Mutating a minibinder against an acyl-CoA thioester hydrolase

The target was an acyl-CoA thioester hydrolase from Rhodospirillales, or possibly one domain of it, and the binder was an 83-residue miniprotein. All structures and effects on binding described here were computed, and none was tested by experiment.

Target sequence: MTDKHMQMGHMKEGVHHFPVRVYYEDTDAQGIVYHANYLRYAERARTEFLRLIGVPHQDLVVQHDAGFSVRQLTIHYAAPARIDDALVVQTVLQSARGAVMALRQTIHHCAASLASCPPLVAIDLTLACLNQHGRPTRLPRVLLDALDHSHARP

Starting binder sequence: GWSYLGLKITLTFEDDKVRVAVKQRDPETGKIERQVATFKFDKSDLKPFSSNLDIIVRAVEKILKRPFDPDKPPPEFRLRRLR

Backbone model:
């Protein structure tokens, strides 16, 4: 059962959009977001993406024995975010095949996404689907079906 | 100054090792990204963590805490080979 009154983000044209406000706790003494917090924003966005399409991460783990581990991650820090910025994390599925899912996540100022402006931060990642024994396992059918119904698969 | 701006960092998680590549675009010329550091470390050298995010965060922090020399603009980088 989804928690619809706490729905965080939305899908538009196959792209998940997750809003983020930068708080003081996210920043250093100069008001610049710590590098690690972009990764935390992106991880929250992935969690909410799965929830939105009907396959919360916890359900995949408990009901389908399908956990995710990062196999590869590239992060590009093009420009900093600052205290009180309004950001959006965009998540695009690149591929989902076998035991592997590839995603691209980009972080933008909310207004800048309209002009095709370059993101502040870009993340490419490959996730391996693992069972409870830490071995690769195929992406669950329920996940693949959910990705199809949301038009997220390229 | 030269902390994380312009860095591109790739982490590859292998069986018992993490391979790290760091690239940066020359800020004066805008030329194609150059690899400015590589490392490899054993996962056993990391404190146990319960989540992949914590592992990624610590690996990135190790890279970004490396000092840049502010007296040499644009930044001078030394390419390091994995051992």
């Amino acid at each position: 059962m989804t928690d619809k009154h706490m729905q965080m983000g939305h899908m538009k044209e196959g792209v998940h959009h997750f809003p983020v406000r930068v708080y003081y706790e996210d920043t250093d003494a100069q008001g610049i977001v710590y590098h690690a917090n972009y990764l935390r924003y992106a991880e929250r966005a992935r969690t909410e993406f799965l929830r939105l399409i009907g396959v919360p991460h916890q359900d995949l783990v408990v009901q389908h024995d399908a956990g995710f581990s990062v196999r590869q991650l590239t992060i590009h820090y093009a420009a900093p975010a600052r205290i009180d910025d309004a950001l959006v994390v965009q998540t695009v599925l690149q591929s989902a095949r076998g035991a592997v899912m590839a995603l691209r996540q980009t972080i933008h100022h909310c207004a800048a996404s309209l002009a095709s402006c370059p993101p502040l931060v870009a993340i490419d990642l490959t996730l391996a689907c693992l069972n409870q024994h830490g071995r690769p396992t195929r992406l669950p059918r329920v996940l693949l079906d959910a990705l199809d119904h949301s038009h997220a698969r390229p | 100054g030269w902390s994380y701006l312009g860095l591109k960092i790739t982490l590859t998680f292998e069986d018992d090792k993490v391979r790290v590549a760091v690239k940066q675009r020359d800020p004066e010329t805008g030329k194609i990204e150059r690899q400015v550091a590589t490392f490899k470390f054993d996962k056993s050298d990391l404190k146990p963590f319960s989540s992949n995010l914590d592992i990624i965060v610590r690996a990135v922090e190790k890279i970004l805490k490396r000092p840049f020399d502010p007296d040499k603009p644009p930044p001078e980088f030394r390419l390091r080979r994995l051992r």

The starting design laid its first strand alongside a target strand. Binder Gly6, Leu7, Ile9, Leu11 and Phe13 made backbone hydrogen bonds along target Tyr77, Ile75, Leu73 and Arg71. In the preceding loop, binder Tyr4 reached target Ile32, His35, Tyr38 and Tyr77, while binder Leu5 rested against target Ala79 and Pro80.

The binder's first helix, through residues from Leu53 to Leu64, covered the target helix bearing His35, Ala36, Leu39, Arg40 and Glu43. Just before its helix, the binder used Asn52 to hydrogen-bond with target Ser69 and the backbone of Phe68. Each trial made one mutation in the best design so far, called the reference, and was judged against it.

Trial 1. The mutation p.Leu64Glu, in the binder's first helix, was predicted to diminish binding. Leucine had leaned against target His35, whereas glutamate found no lasting partner, and binder Glu61 also lost touch with that histidine. A nonpolar side chain probably covered the ring better than a carboxylate, which prefers water.

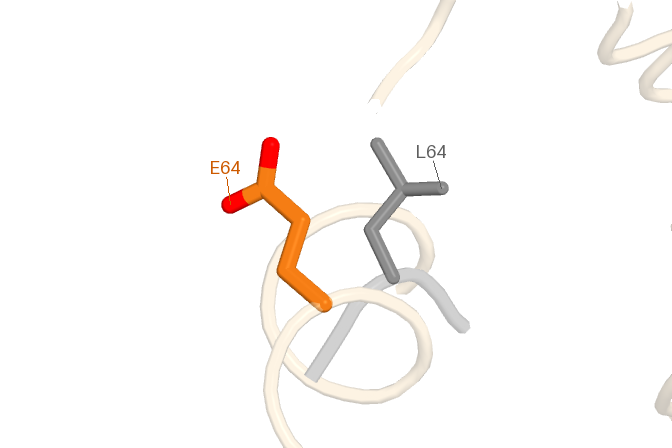
Close-up of p.Leu64Glu with the old binder laid onto the new pose, the old side chain gray and the new one orange; target residues, blue in close-ups, were too distant to draw. In every panel, a dashed line is a polar contact in that particular model; the description keeps to bonds found in a majority of the models.

Trial 2. At the same position, p.Leu64Lys was expected to hurt. Lysine also gave up the contact with target His35, although binder Val57 now reached that residue, and binder Ile56 parted from target Leu39 and Val70. Since both charges fared worse, the likely common cause was the loss of leucine's hydrophobic surface. The starting design remained the reference.

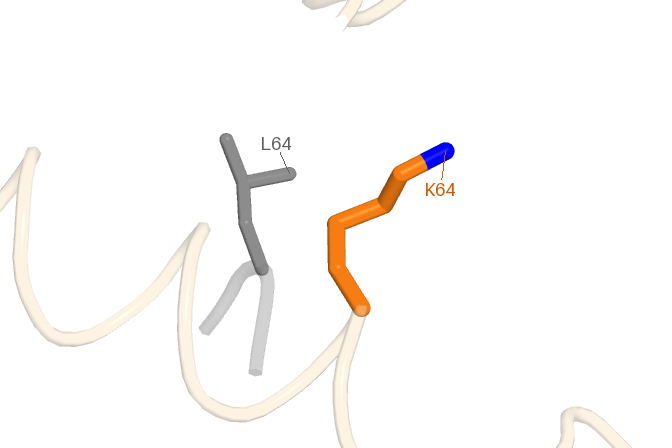
The p.Leu64Lys site with the old binder overlaid on the new pose and no target residue near enough to show.

Trial 3. In the binder's first strand, p.Lys8Glu was predicted to boost binding. Glutamate lay against target Thr74 and His76, just as lysine had, and elsewhere binder Glu61 lost its contact with target His35. A negative charge may have suited the surroundings better, but the contacts did not explain the gain. Glu8 was carried forward in the new reference.

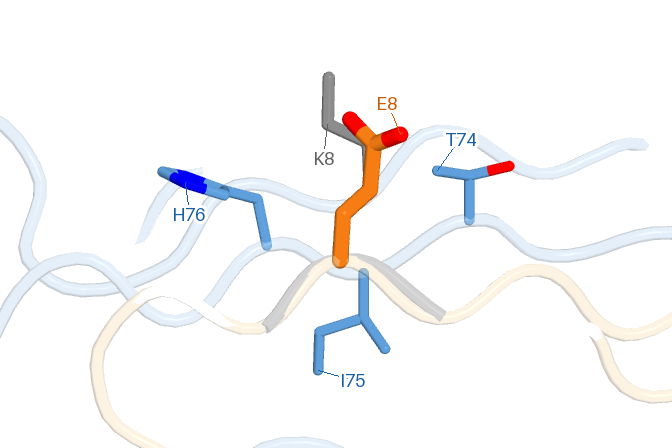
The p.Lys8Glu mutation beside target Thr74, Ile75 and His76.

Trial 4. The calculation strongly disfavored p.Gly6Asn, at the start of the same strand. The backbone hydrogen bond to target Tyr77 survived, but the binder shifted its pose, and its Leu5 traded target Ala78 for Pro80. Glycine fits tight spaces and unusual backbone angles, so a side chain may have been hard to accommodate beside the loop as it then stood.

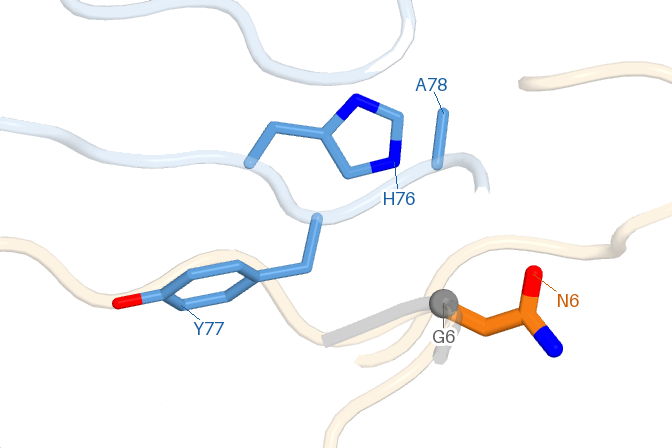
The p.Gly6Asn mutation with target His76, Tyr77 and Ala78.

Trial 5. The strand mutation p.Glu8Val was expected to hurt binding. Glutamate had spanned target Thr74 and His76, while the shorter valine reached only His76. Valine generally suits a strand, but here that advantage apparently did not make up for the loss of reach and charge.

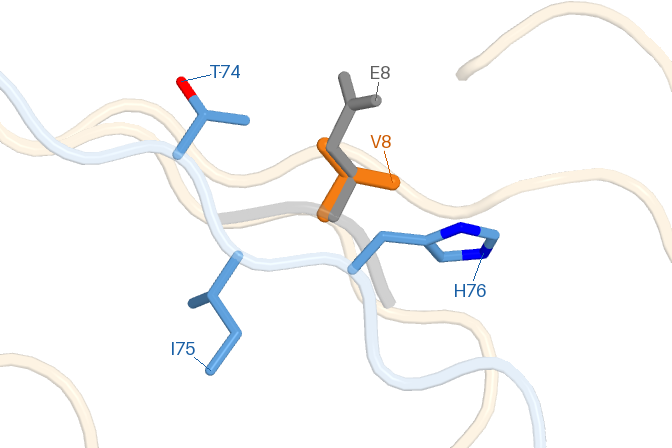
Target Thr74, Ile75 and His76 around p.Glu8Val.

Trial 6. One residue along, p.Ile9Thr was predicted to diminish binding sharply. Both residues made the backbone hydrogen bond to target Ile75, and no change in contacts accounted for the result. Threonine keeps isoleucine's branching but is smaller and carries a hydroxyl, so the position may have needed nonpolar bulk.

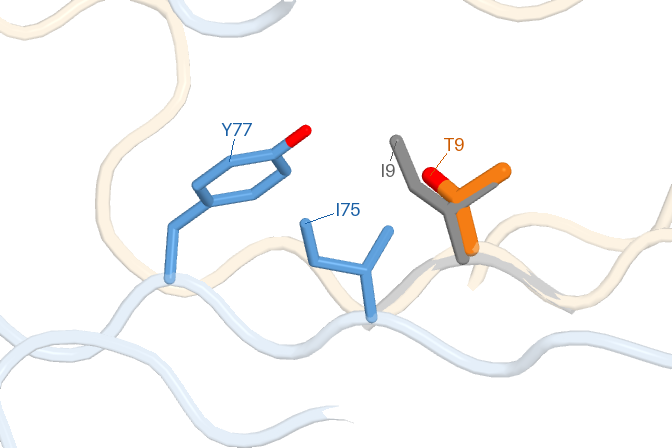
The p.Ile9Thr mutation next to target Ile75 and Tyr77.

Trial 7. In the loop before the binder's first helix, p.Asn52Lys was disfavored by the calculation. Asparagine had hydrogen-bonded to target Ser69, whereas lysine merely lay against it. The short, neutral amide probably fitted this polar site better than a long, charged chain.

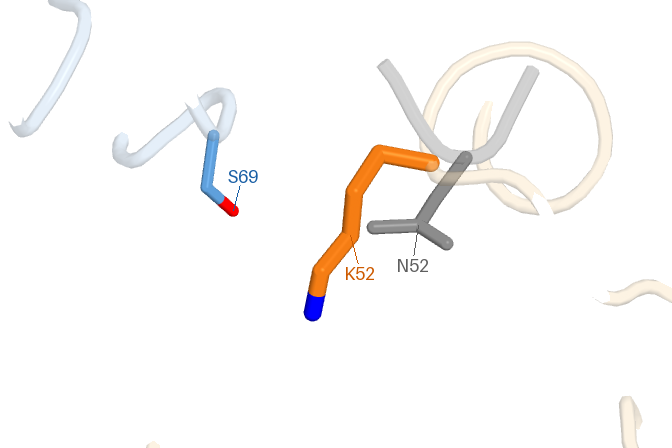
The p.Asn52Lys mutation and target Ser69.

Trial 8. Back on the first strand, p.Glu8His was expected to hurt considerably. Histidine gained a hydrogen bond to target His76 but, like valine, lost the contact with target Thr74. That loss could not be the whole story at this position, because the original lysine had touched both residues. Glutamate's advantage may have come from combining reach with a negative charge.

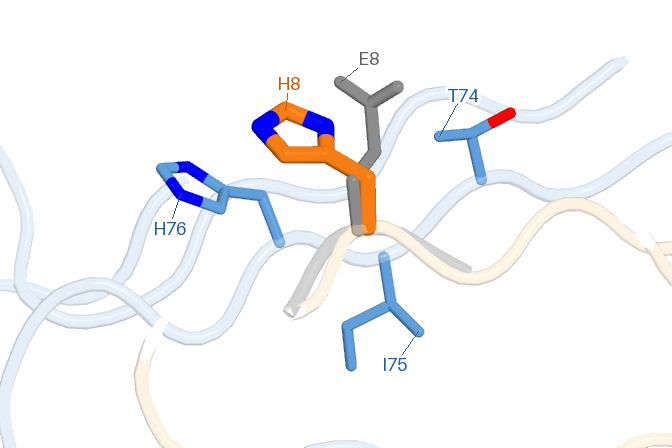
The p.Glu8His mutation alongside target Thr74, Ile75 and His76.

Trial 9. The loop mutation p.Phe49Met was predicted to diminish binding. In the reference, the phenylalanine nestled among target Val61, Ala66, Gly67, Asn131 and Gln132, but methionine held no consistent contact. Both side chains are hydrophobic, which suggested that this patch preferred a broad, rigid ring to a flexible chain.

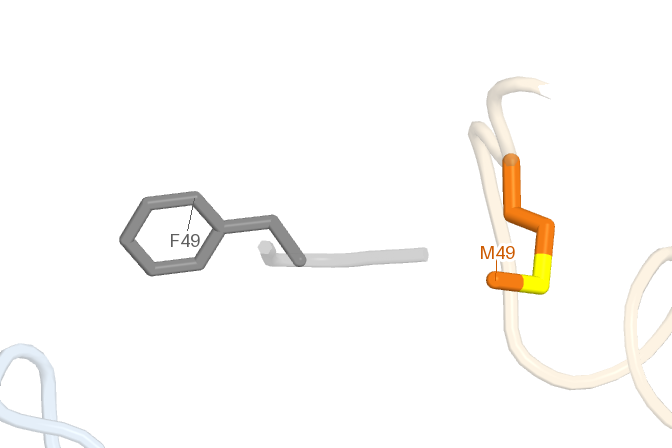
The p.Phe49Met site, with the old binder superposed on the new pose and no target residue within drawing range.

Trial 10. The calculation favored p.Tyr4Pro, in the loop before the first strand. Tyrosine had contacted target His35, Tyr38 and Tyr77, with hydrogen bonds to Tyr38 and the backbone of Val33. Proline only grazed target Ile32, His35 and Tyr77. However, binder Leu7 now met target His35, binder Ile9 met target Tyr77, and binder Asn52 hydrogen-bonded to the backbone of target Val70, while binder Leu5, Glu8 and Thr10 gave up some contact. The small, rigid proline may have let the strand's hydrophobic side chains settle against the target. Pro4 joined Glu8 in the new reference.

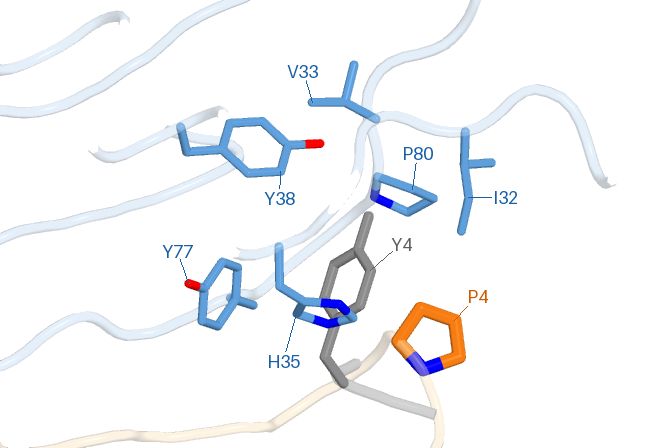
The p.Tyr4Pro mutation among target Ile32, Val33, His35, Tyr38, Tyr77 and Pro80.

Trial 11. Repeated on this reference, p.Gly6Asn was predicted to leave binding about the same. The backbone bond to target Tyr77 again persisted, and binder Phe49 lost its contact with target Gly67. The large penalty seen with Tyr4 did not recur with Pro4, suggesting that the neighboring loop governed what position 6 could tolerate. The reference kept Gly6.

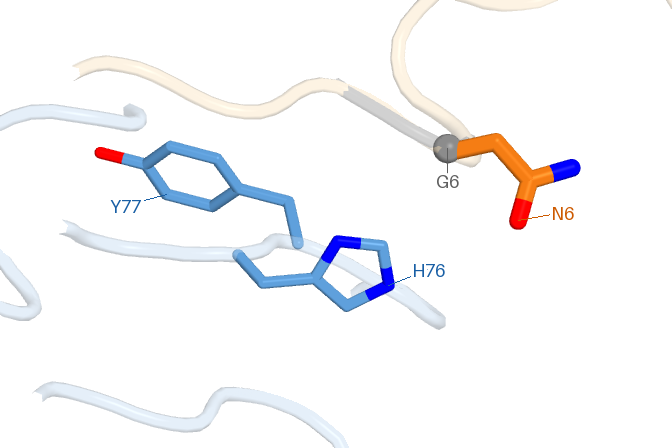
The p.Gly6Asn mutation near target His76 and Tyr77.

Trial 12. In that neighboring loop, p.Leu5Glu was expected to hurt greatly. Leucine had rested on target Ala79, whereas glutamate only brushed target Tyr77 and Ala78. Binder Leu7 and Ile9 also lost their packing against target His35 and Tyr77, respectively. A carboxylate was probably a poor match for the small nonpolar surface that leucine had covered.

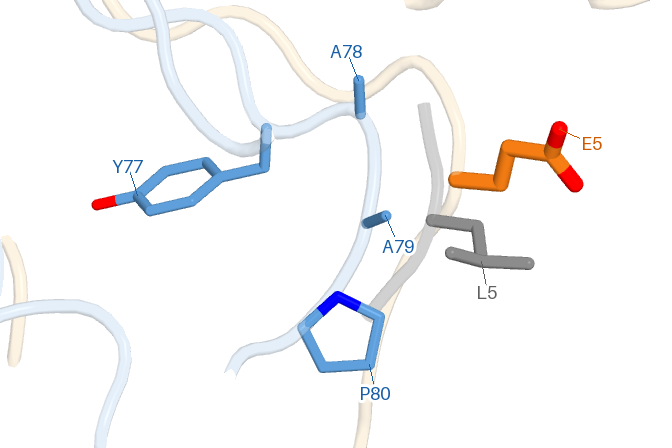
Target Tyr77, Ala78, Ala79 and Pro80 around p.Leu5Glu.

Trial 13. In the loop leading to the first helix, p.Ser51Asp was disfavored by the calculation. Serine had made only glancing contact with target Glu43 and Phe68. Aspartate formed a salt bridge with target Arg46, a backbone hydrogen bond with Phe68 and a contact with Val70, but it also sat near the negative charge of Glu43. The pose moved, breaking the bonds from binder Gly6 and Asn52 to the target backbone. Repulsion and displacement together may have outweighed the new salt bridge.

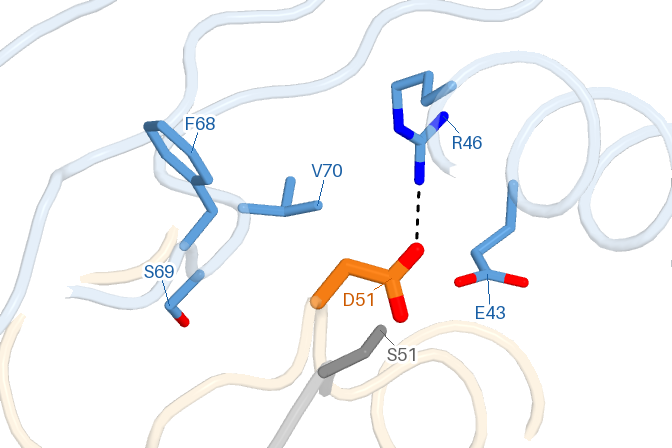
The p.Ser51Asp mutation with target Glu43, Arg46, Phe68, Ser69 and Val70.

Trial 14. The helix mutation p.Lys62Gln was expected to make little difference. Neither side chain engaged the target steadily, which was consistent with the charge being dispensable there. The mutation was not carried forward.

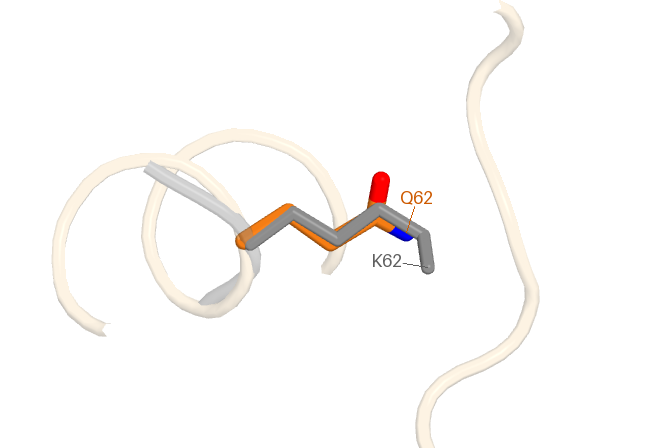
The p.Lys62Gln site, with no target residue close enough to appear.

Trial 15. The loop mutation p.Phe49Lys was predicted to diminish binding severely. Lysine kept none of the ring's contacts with target Val61, Asp65, Ala66, Gly67, Asn131 and Gln132, and binder Leu7 and Ile9 lost packing as well. Taken with the methionine result, this suggested that losing the ring was costly and that a charged chain was an especially poor substitute.

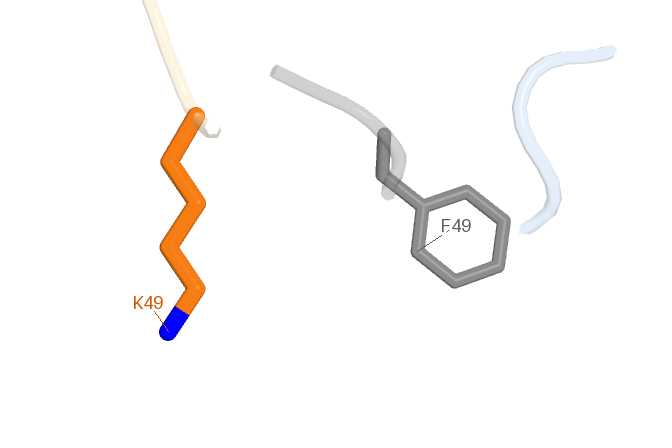
The p.Phe49Lys site with the old binder laid over the new pose and no target residue in range.

Trial 16. Just before the first helix, p.Asn52Glu was strongly disfavored by the calculation. Glutamate preserved the hydrogen bonds to target Ser69 and the Val70 backbone but no longer nestled against Val70. The pose shifted, and binder Leu7 and Ile9 lost their packing against target Tyr77. Lysine and glutamate are both longer than asparagine and both charged, so either property could have spoiled the fit.

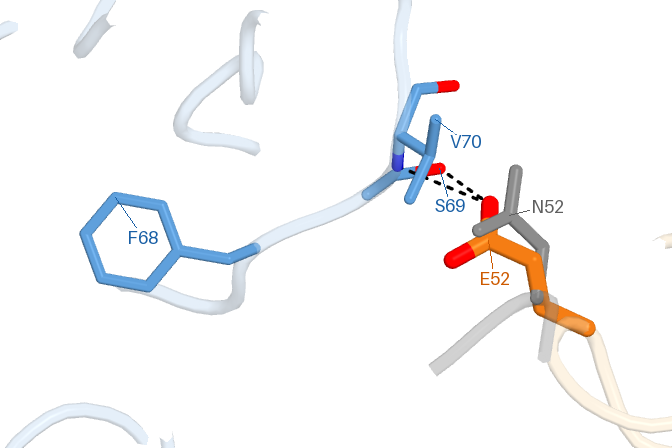
The p.Asn52Glu mutation beside target Phe68, Ser69 and Val70.

Trial 17. Within the first helix, p.Val60Tyr was expected to hurt substantially. Valine had sat against target Ala36, while tyrosine stretched to target Leu39, Leu73 and Ile75. The binder moved, and its Leu7 and Ile9 lost their packing around target His35 and Tyr77. The large ring probably won its own contacts by pushing the rest of the interface out of place.

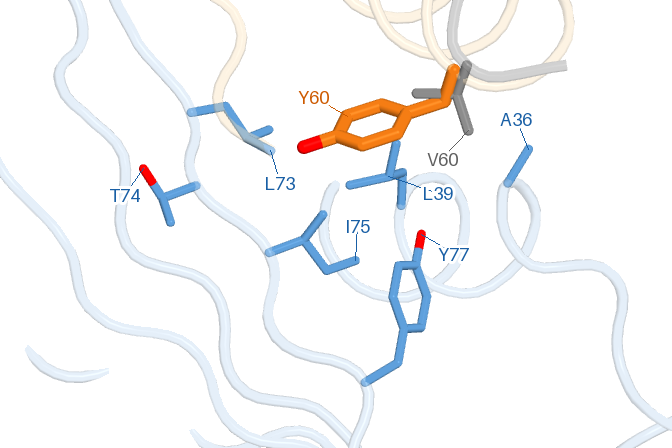
The p.Val60Tyr mutation amid target Ala36, Leu39, Leu73, Thr74, Ile75 and Tyr77.

Trial 18. In the binder's third strand, p.Lys31Glu was predicted to leave binding essentially unchanged. Neither residue had a stable partner on the target. The same charge reversal had been favored at position 8, so that gain probably reflected local surroundings more than the binder's net charge. The reference kept Lys31.

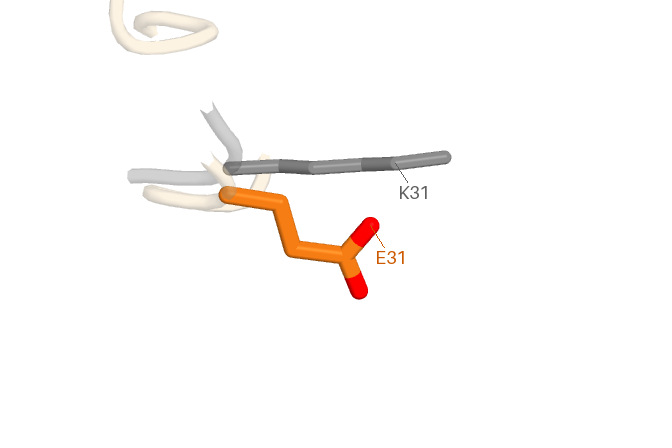
The p.Lys31Glu site, too far from the target for any of its residues to be drawn.

The best design overall was p.Tyr4Pro + p.Lys8Glu. It was predicted to bind far better than the starting design, and its interface was modeled with confidence.

Final binder sequence: GWSPLGLEITLTFEDDKVRVAVKQRDPETGKIERQVATFKFDKSDLKPFSSNLDIIVRAVEKILKRPFDPDKPPPEFRLRRLR

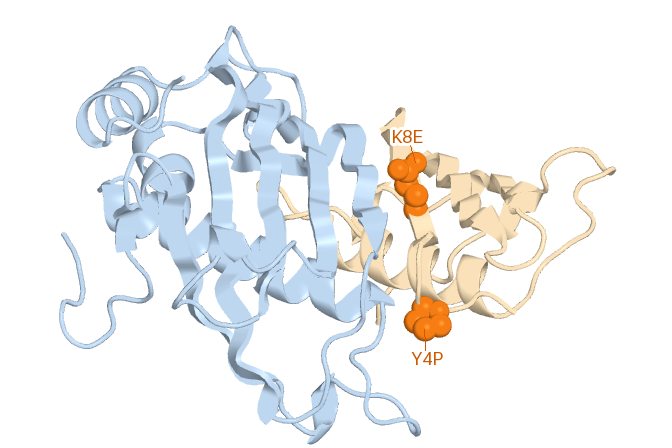
The whole final complex, with the target pale blue, the binder pale orange and the side chains changed by p.Tyr4Pro + p.Lys8Glu as orange spheres.

For this target, the predictions favored a binder strand paired along target Arg71 to Tyr77, with binder Leu7 and Ile9 against target Tyr77 and a largely nonpolar helix face over target His35 to Glu43. Among the binder residues tried, they preferred hydrophobic Leu5, Ile9 and Leu64, an aromatic ring at 49, a short neutral amide at 52 and a compact valine at 60. They also preferred proline to tyrosine at 4, and glutamate at 8 opposite target Thr74.

The predictions disfavored charges at binder positions 5, 49, 52 and 64, a polar threonine at 9, an aspartate at 51 near target Glu43, and a bulky ring at 60. Asparagine at 6 was tolerated with Pro4 but not with Tyr4, and the mutations at 31 and 62, outside the interface, mattered little. In general, the calculation favored side chains that kept the strand and helix seated together over those that added local contacts while shifting the pose.